# Fitting a minibinder to a bacterial SET domain protein

A helical leucine sits at the center of this site, flanked by a tyrosine and a short strand. It belongs to a SET domain-containing protein from Actinomycetes, our target for a 63-residue minibinder.

Target: MLTKGIDIRASRTHNVGLFATEPLPAGTVVWLPCTKCSRWSREEVAALPEDRFASLDTYGHLLADGSLLLPCLGAYLMNHSCEANVLDFGLDFGVAVRDIAPGEEVTCDYATFAEDHGWSMACHCRSPRCRGTITTDEGRSPGLRQQWSTTVERALPRIAAVPQPLHDVLTALSEPYRRVLRGLTTLGEVSTGAAVHAPAFAAAGWSPPA

Starting binder: SAPEELKEILEEAVEEGEIKNSEDLRDYIEDNILPGEVFDEDGIKMTLEEFSSVLLEIVNILQ

Co-folded model of the target and the binder:
Amino acid sequence: MLTKGIDIRASRTHNVGLFATEPLPAGTVVWLPCTKCSRWSREEVAALPEDRFASLDTYGHLLADGSLLLPCLGAYLMNHSCEANVLDFGLDFGVAVRDIAPGEEVTCDYATFAEDHGWSMACHCRSPRCRGTITTDEGRSPGLRQQWSTTVERALPRIAAVPQPLHDVLTALSEPYRRVLRGLTTLGEVSTGAAVHAPAFAAAGWSPPA
Amino acid sequence: SAPEELKEILEEAVEEGEIKNSEDLRDYIEDNILPGEVFDEDGIKMTLEEFSSVLLEIVNILQ
């Protein structure tokens, strides 16, 4: 589910992208999984044929309990930037980590959620700190994880200070969001394991179907 | 083909006035096009690149 004030437009770096139609201040929750998202239980994921699993895993989030989440198609249209303005690192929702101006493209960092299955892309975001090639292995980089953690933690206090069109849905579905509203400010206090899903998958004994 | 079928569905929705702008397009996709229906072999099947290419054609019509 995407927040208000975002539409679909032609993107310079990919066919279409998501664009702000109004100011989205730092701390705005931009996206979260909702009841329209497709979900497969651990048992259902384990029963998938290998080619079927590989197809779903390309677009989905493998959760710490071994279930698979496919976000709503609107959320699929969010393009990558190496200087993304939305991050979900350590959370079960995407938050604006800086102010997003009207007409600015809404972007995420694909390395934060595409963790274990040999995927790469050339990046054309044209950021001064562009990584050139984005890979699934980058989610394990200590330097990137530290950068993402610091950036997300800086945004957490803003969540209670800005309008949240998705407040009711977030309150119902996100324990991390409820923890932020209780005044917790670090990922160690707020996270339910979203940022560490890949290590948690291994610890939980889950593996992809053969 | 699945991309051509999706394009025809969306073009008809534009012609009938159900999609009048880019925000309507976003709402239409979220309400009517499930992830499993776009990427599932049992329904409308296409790559994300094919899907986004169809959407670019529709966005250009709505301008």

That leucine is L73. The binder surrounds it with I29 from its second helix, I33, V38 and F39 from a loop, and F51 from its third helix. All structures and outcomes here come from computer prediction, not from laboratory measurement. Substitutions always refer to the binder.

## 1. What do a charge reversal and extra bulk do?

With E30K, G36A and L55F, predicted binding is much weaker. The variant cannot be placed reliably, so its contacts are unknown. Phenylalanine might crowd the target's V16 and L77, where leucine rested, or the new lysine might repel the target's K36.

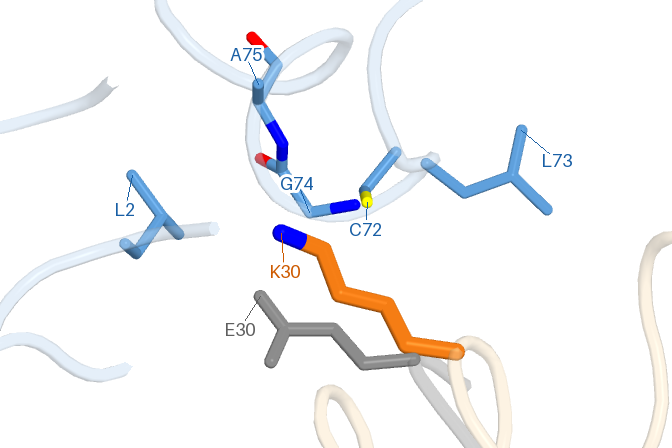
E30K overlaid on the starting pose near target L2 and C72 to A75, with the old side chain gray, the new one orange and target residues blue. Only one of the repeated predictions is pictured each time, with dashes for its possible hydrogen bonds; the text goes by what most predictions agree on, which may be fewer bonds.

## 2. Can smaller or more polar residues serve?

S22A, I29E and L48S weaken predicted binding. Alanine lacks serine's hydrogen bond to the backbone of target I8, and glutamate only grazes target L73, a greasy neighbor better suited to isoleucine. S48 still meets the target's Y59 and Y76, though with less nonpolar surface to offer.

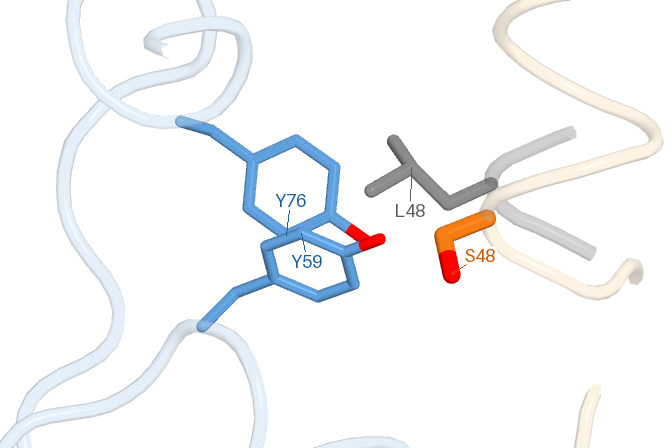
L48S beside target Y59 and Y76.

## 3. Does it matter where a phenylalanine sits?

Combining E30F with F39V gives weaker predicted binding. The new ring finds the target's C34, K36 and C72, but valine loses the old ring's hold on target L73 and Y76. That loss may outweigh the gain.

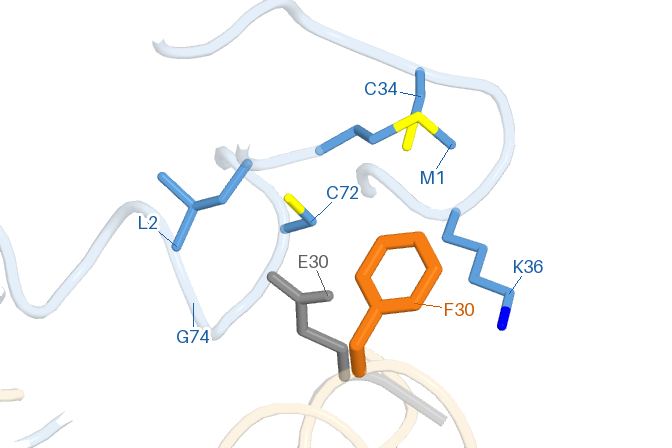
E30F among target M1, L2, C34, K36, C72 and G74.

## 4. How do lysine, isoleucine and serine fit?

R26K, P35I and D40S leave predicted binding about the same. Lysine keeps arginine's hydrogen bond to the target's T3 backbone, but lies against target I6 instead of bonding to it. I35 settles against target S38, L70, L73 and Y76, while position 40 stays uninvolved. The starting design remains the current lead.

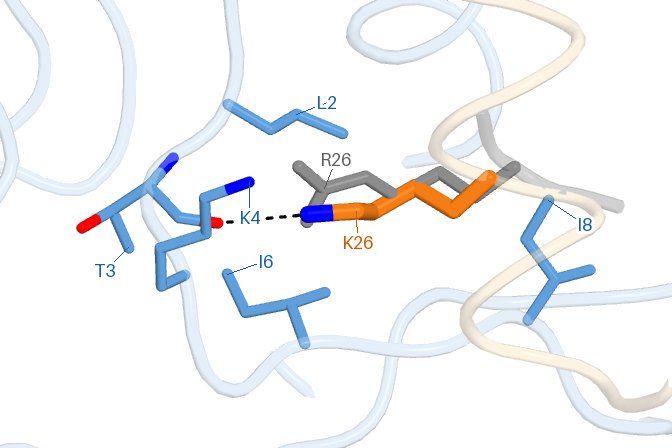
R26K beside target L2, T3, K4, I6 and I8.

## 5. Can tyrosine stand in for arginine?

Predicted binding weakens with R26Y, V38L and L56S. Tyrosine covers target L2 and I8 but gives up arginine's hydrogen bonds to the target backbone. L38 touches target L73 just as valine did, while S56 loses leucine's contact with target A10 and V16. Either loss could matter.

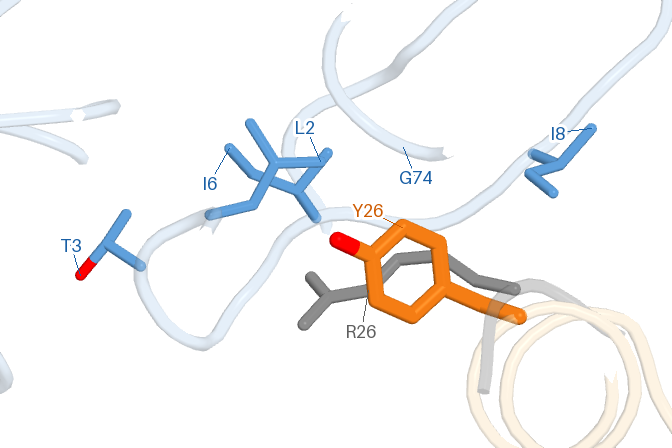
R26Y near target L2, T3, I6, I8 and G74.

## 6. Does position 30 need its glutamate?

E30N alone makes predicted binding weaker. Glutamate only brushed the target, whereas N30 forms a backbone hydrogen bond to target K36. The binder's S22 also switches its hydrogen bond from the target's I8 backbone to D7. That shift or the missing charge may be responsible, but the contacts do not settle it.

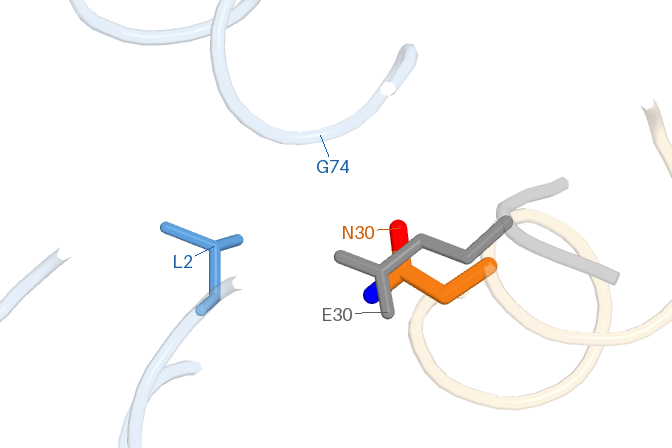
E30N near target L2 and G74.

## 7. What happens when a loop leucine turns polar?

L34S strengthens predicted binding and becomes the current lead. Both leucine and serine merely skim target L73, but the binder's P35 now rests on target P71, and its D40 on target L56. Removing a little-used hydrophobic side chain may let the loop settle differently.

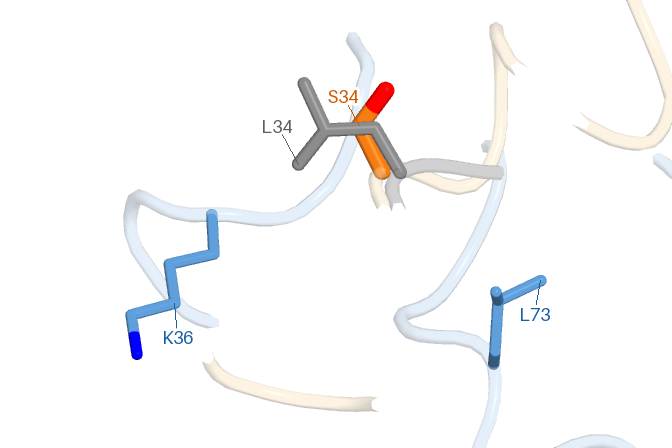
L34S near target K36 and L73.

## 8. Can the third helix take polar side chains?

F51N and L56S together make predicted binding much weaker. F51 lay against target L73 and L77, and the binder's L56 against target A10, N15 and V16. Their replacements hardly reach the target, and loop contacts fall away too. Small polar groups probably leave these largely nonpolar patches uncovered.

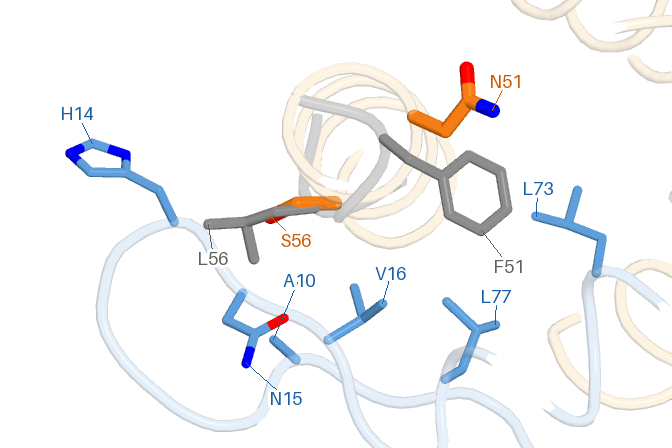
L56S and F51N facing target A10, H14, N15, V16, L73 and L77.

## 9. Are similar hydrophobic residues interchangeable?

With L25M and I33L, predicted binding is essentially unchanged, and the current lead stays. Position 25 still meets target I8, and position 33 target L73. Hydrogen bonds appear elsewhere as the loop contacts from step 7 disappear, perhaps an even trade.

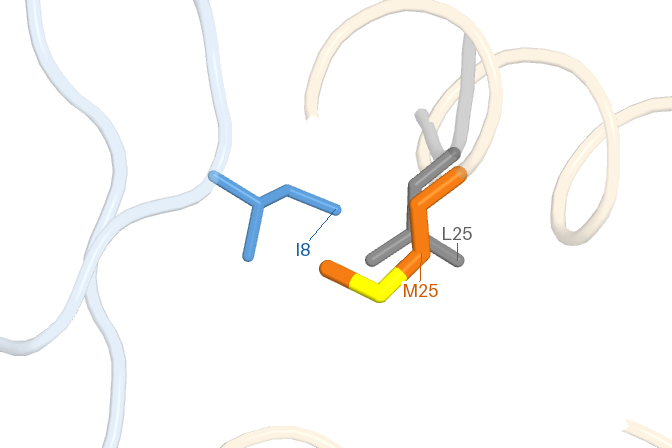
L25M beside target I8.

## 10. What do glycine and lysine do beside the strand?

S22G with R26K yields much stronger predicted binding, and both carry forward. G22 hydrogen-bonds to target I8 backbone to backbone, and K26 behaves as in step 4. The binder's E23 now contacts target I6 and D7 and bonds to the G5 backbone. Glycine may allow a closer approach to the strand, although it is never tested without the lysine.

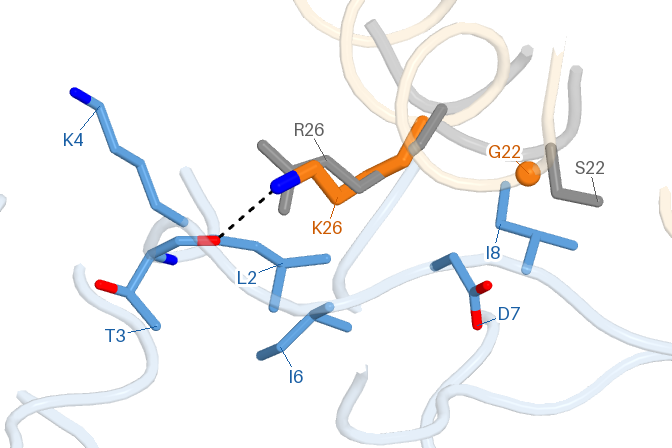
R26K and S22G along target L2, T3, K4, I6, D7 and I8.

## 11. How do valine and asparagine fare?

F39V and L56N lead to weaker predicted binding. V39 touches the target's L56, Y59 and L70, but no longer L73 or Y76. N56 bonds to the target's H14 backbone and keeps V16, yet loses A10 and N15. As in step 3, valine seems too short to do the ring's job.

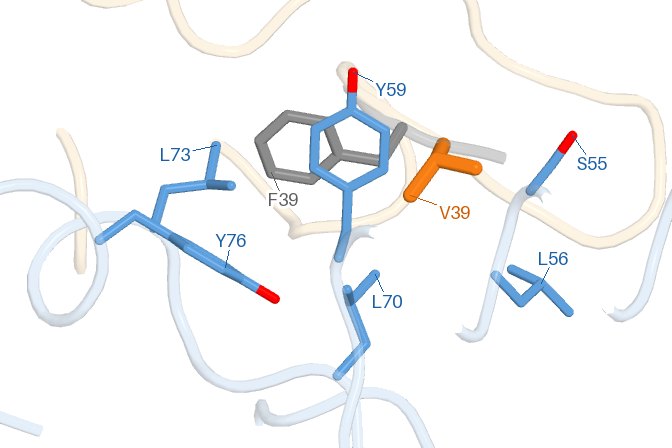
F39V among target S55, L56, Y59, L70, L73 and Y76.

## 12. What about an aromatic residue at position 23?

Predicted binding is much weaker with E23F and L56S, and no dependable pose emerges. Phenylalanine's side chain cannot hydrogen-bond to the target's G5 backbone, and serine removes bulk beside target A10 and V16. Both are plausible causes.

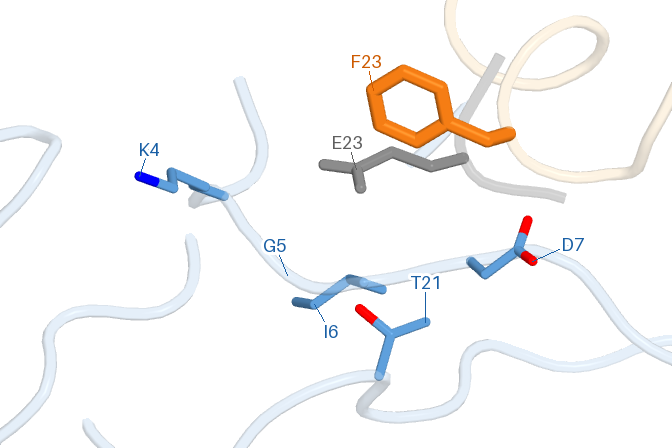
E23F near target K4, G5, I6, D7 and T21.

## 13. Can the loop carry a charge at position 35?

L25I and P35E sharply weaken predicted binding. I25 keeps its contact with target I8, but E35 abandons proline's place against target L70, P71 and C72. The binder's E30 also loses target M1, L2 and G74. Since isoleucine was tolerated at 35 in step 4, the site may prefer nonpolar side chains generally.

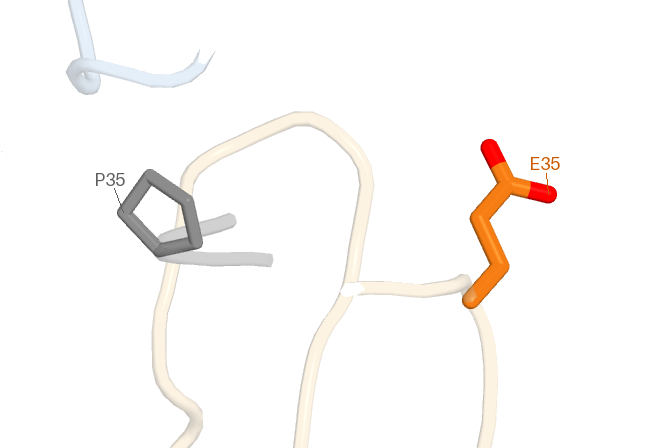
P35E, with the earlier binder overlaid on the new pose and no target residue near enough to draw.

## 14. What do prolines and a glutamate do in the loop?

G36E, E41P and I44P make predicted binding stronger, giving a new current lead. Positions 41 and 44 had no consistent contact. Now P41 meets target W40, L68 and L70, P44 meets target Y59, and E36 leans on target S38. The binder's D42 engages target L48 and R52, while its D40 loses a salt bridge to R52. Prolines may stiffen the loop and supply nonpolar surface, but the credit belongs to the set.

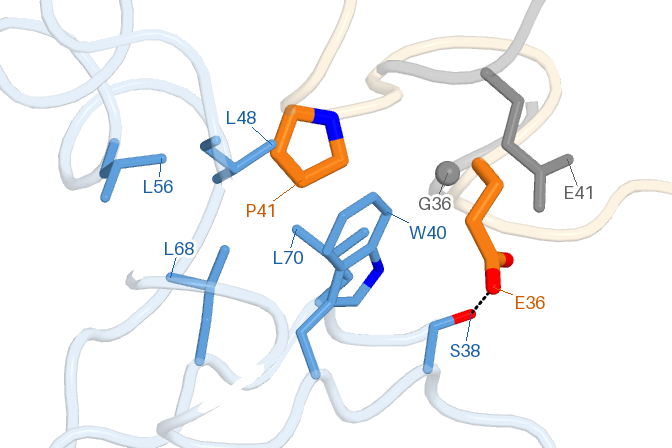
E41P and G36E near target S38, W40, L48, L56, L68 and L70, with the earlier binder overlaid on the new pose.

## 15. How do methionine, threonine and valine compare?

I29M, E36T and D40V weaken predicted binding. M29 stays on target L73, T36 shifts from target S38 to W40, and V40 reaches target L56. The binder's E30 slips off target L2 and G74, but the contacts point to no clear cause.

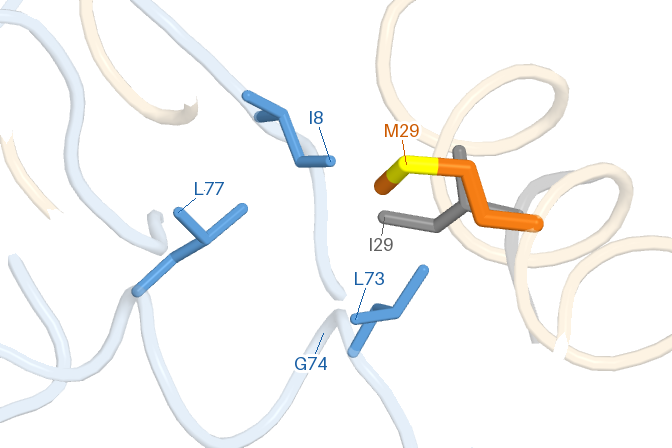
I29M near target I8, L73, G74 and L77.

## What this target wants

The best design comes from step 14 and carries S22G, R26K, L34S, G36E, E41P and I44P. Its modelled interface is confident, and its predicted binding is much stronger than the start's.

Final binder: SAPEELKEILEEAVEEGEIKNGEDLKDYIEDNISPEEVFDPDGPKMTLEEFSSVLLEIVNILQ

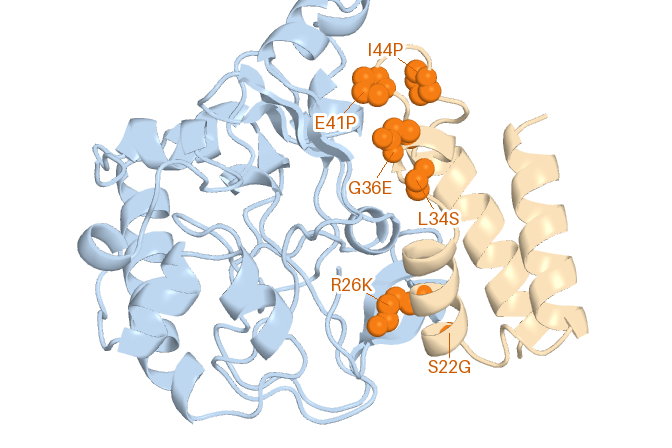
The final complex, with the target pale blue, the binder pale orange and changed side chains as orange spheres.

The predictions favor a hydrophobic collar around target L73, built from I29, I33, V38, F39 and F51, with F39's ring also reaching target Y76. On the binder's third helix, L55 and L56 cover target V16. Along the target's N-terminal stretch, the preferred combination is G22, E23 and K26, which hydrogen-bond to its backbone, with glutamate kept at 30. In the loop, the models favor serine at 34, a nonpolar residue at 35, and prolines at 41 and 44 alongside E36.

Designs fare worse when they shrink F39, replace E30, or put polar residues at 29, 35, 48, 51 or 56. Most of those substitutions came in groups, so their individual costs remain uncertain.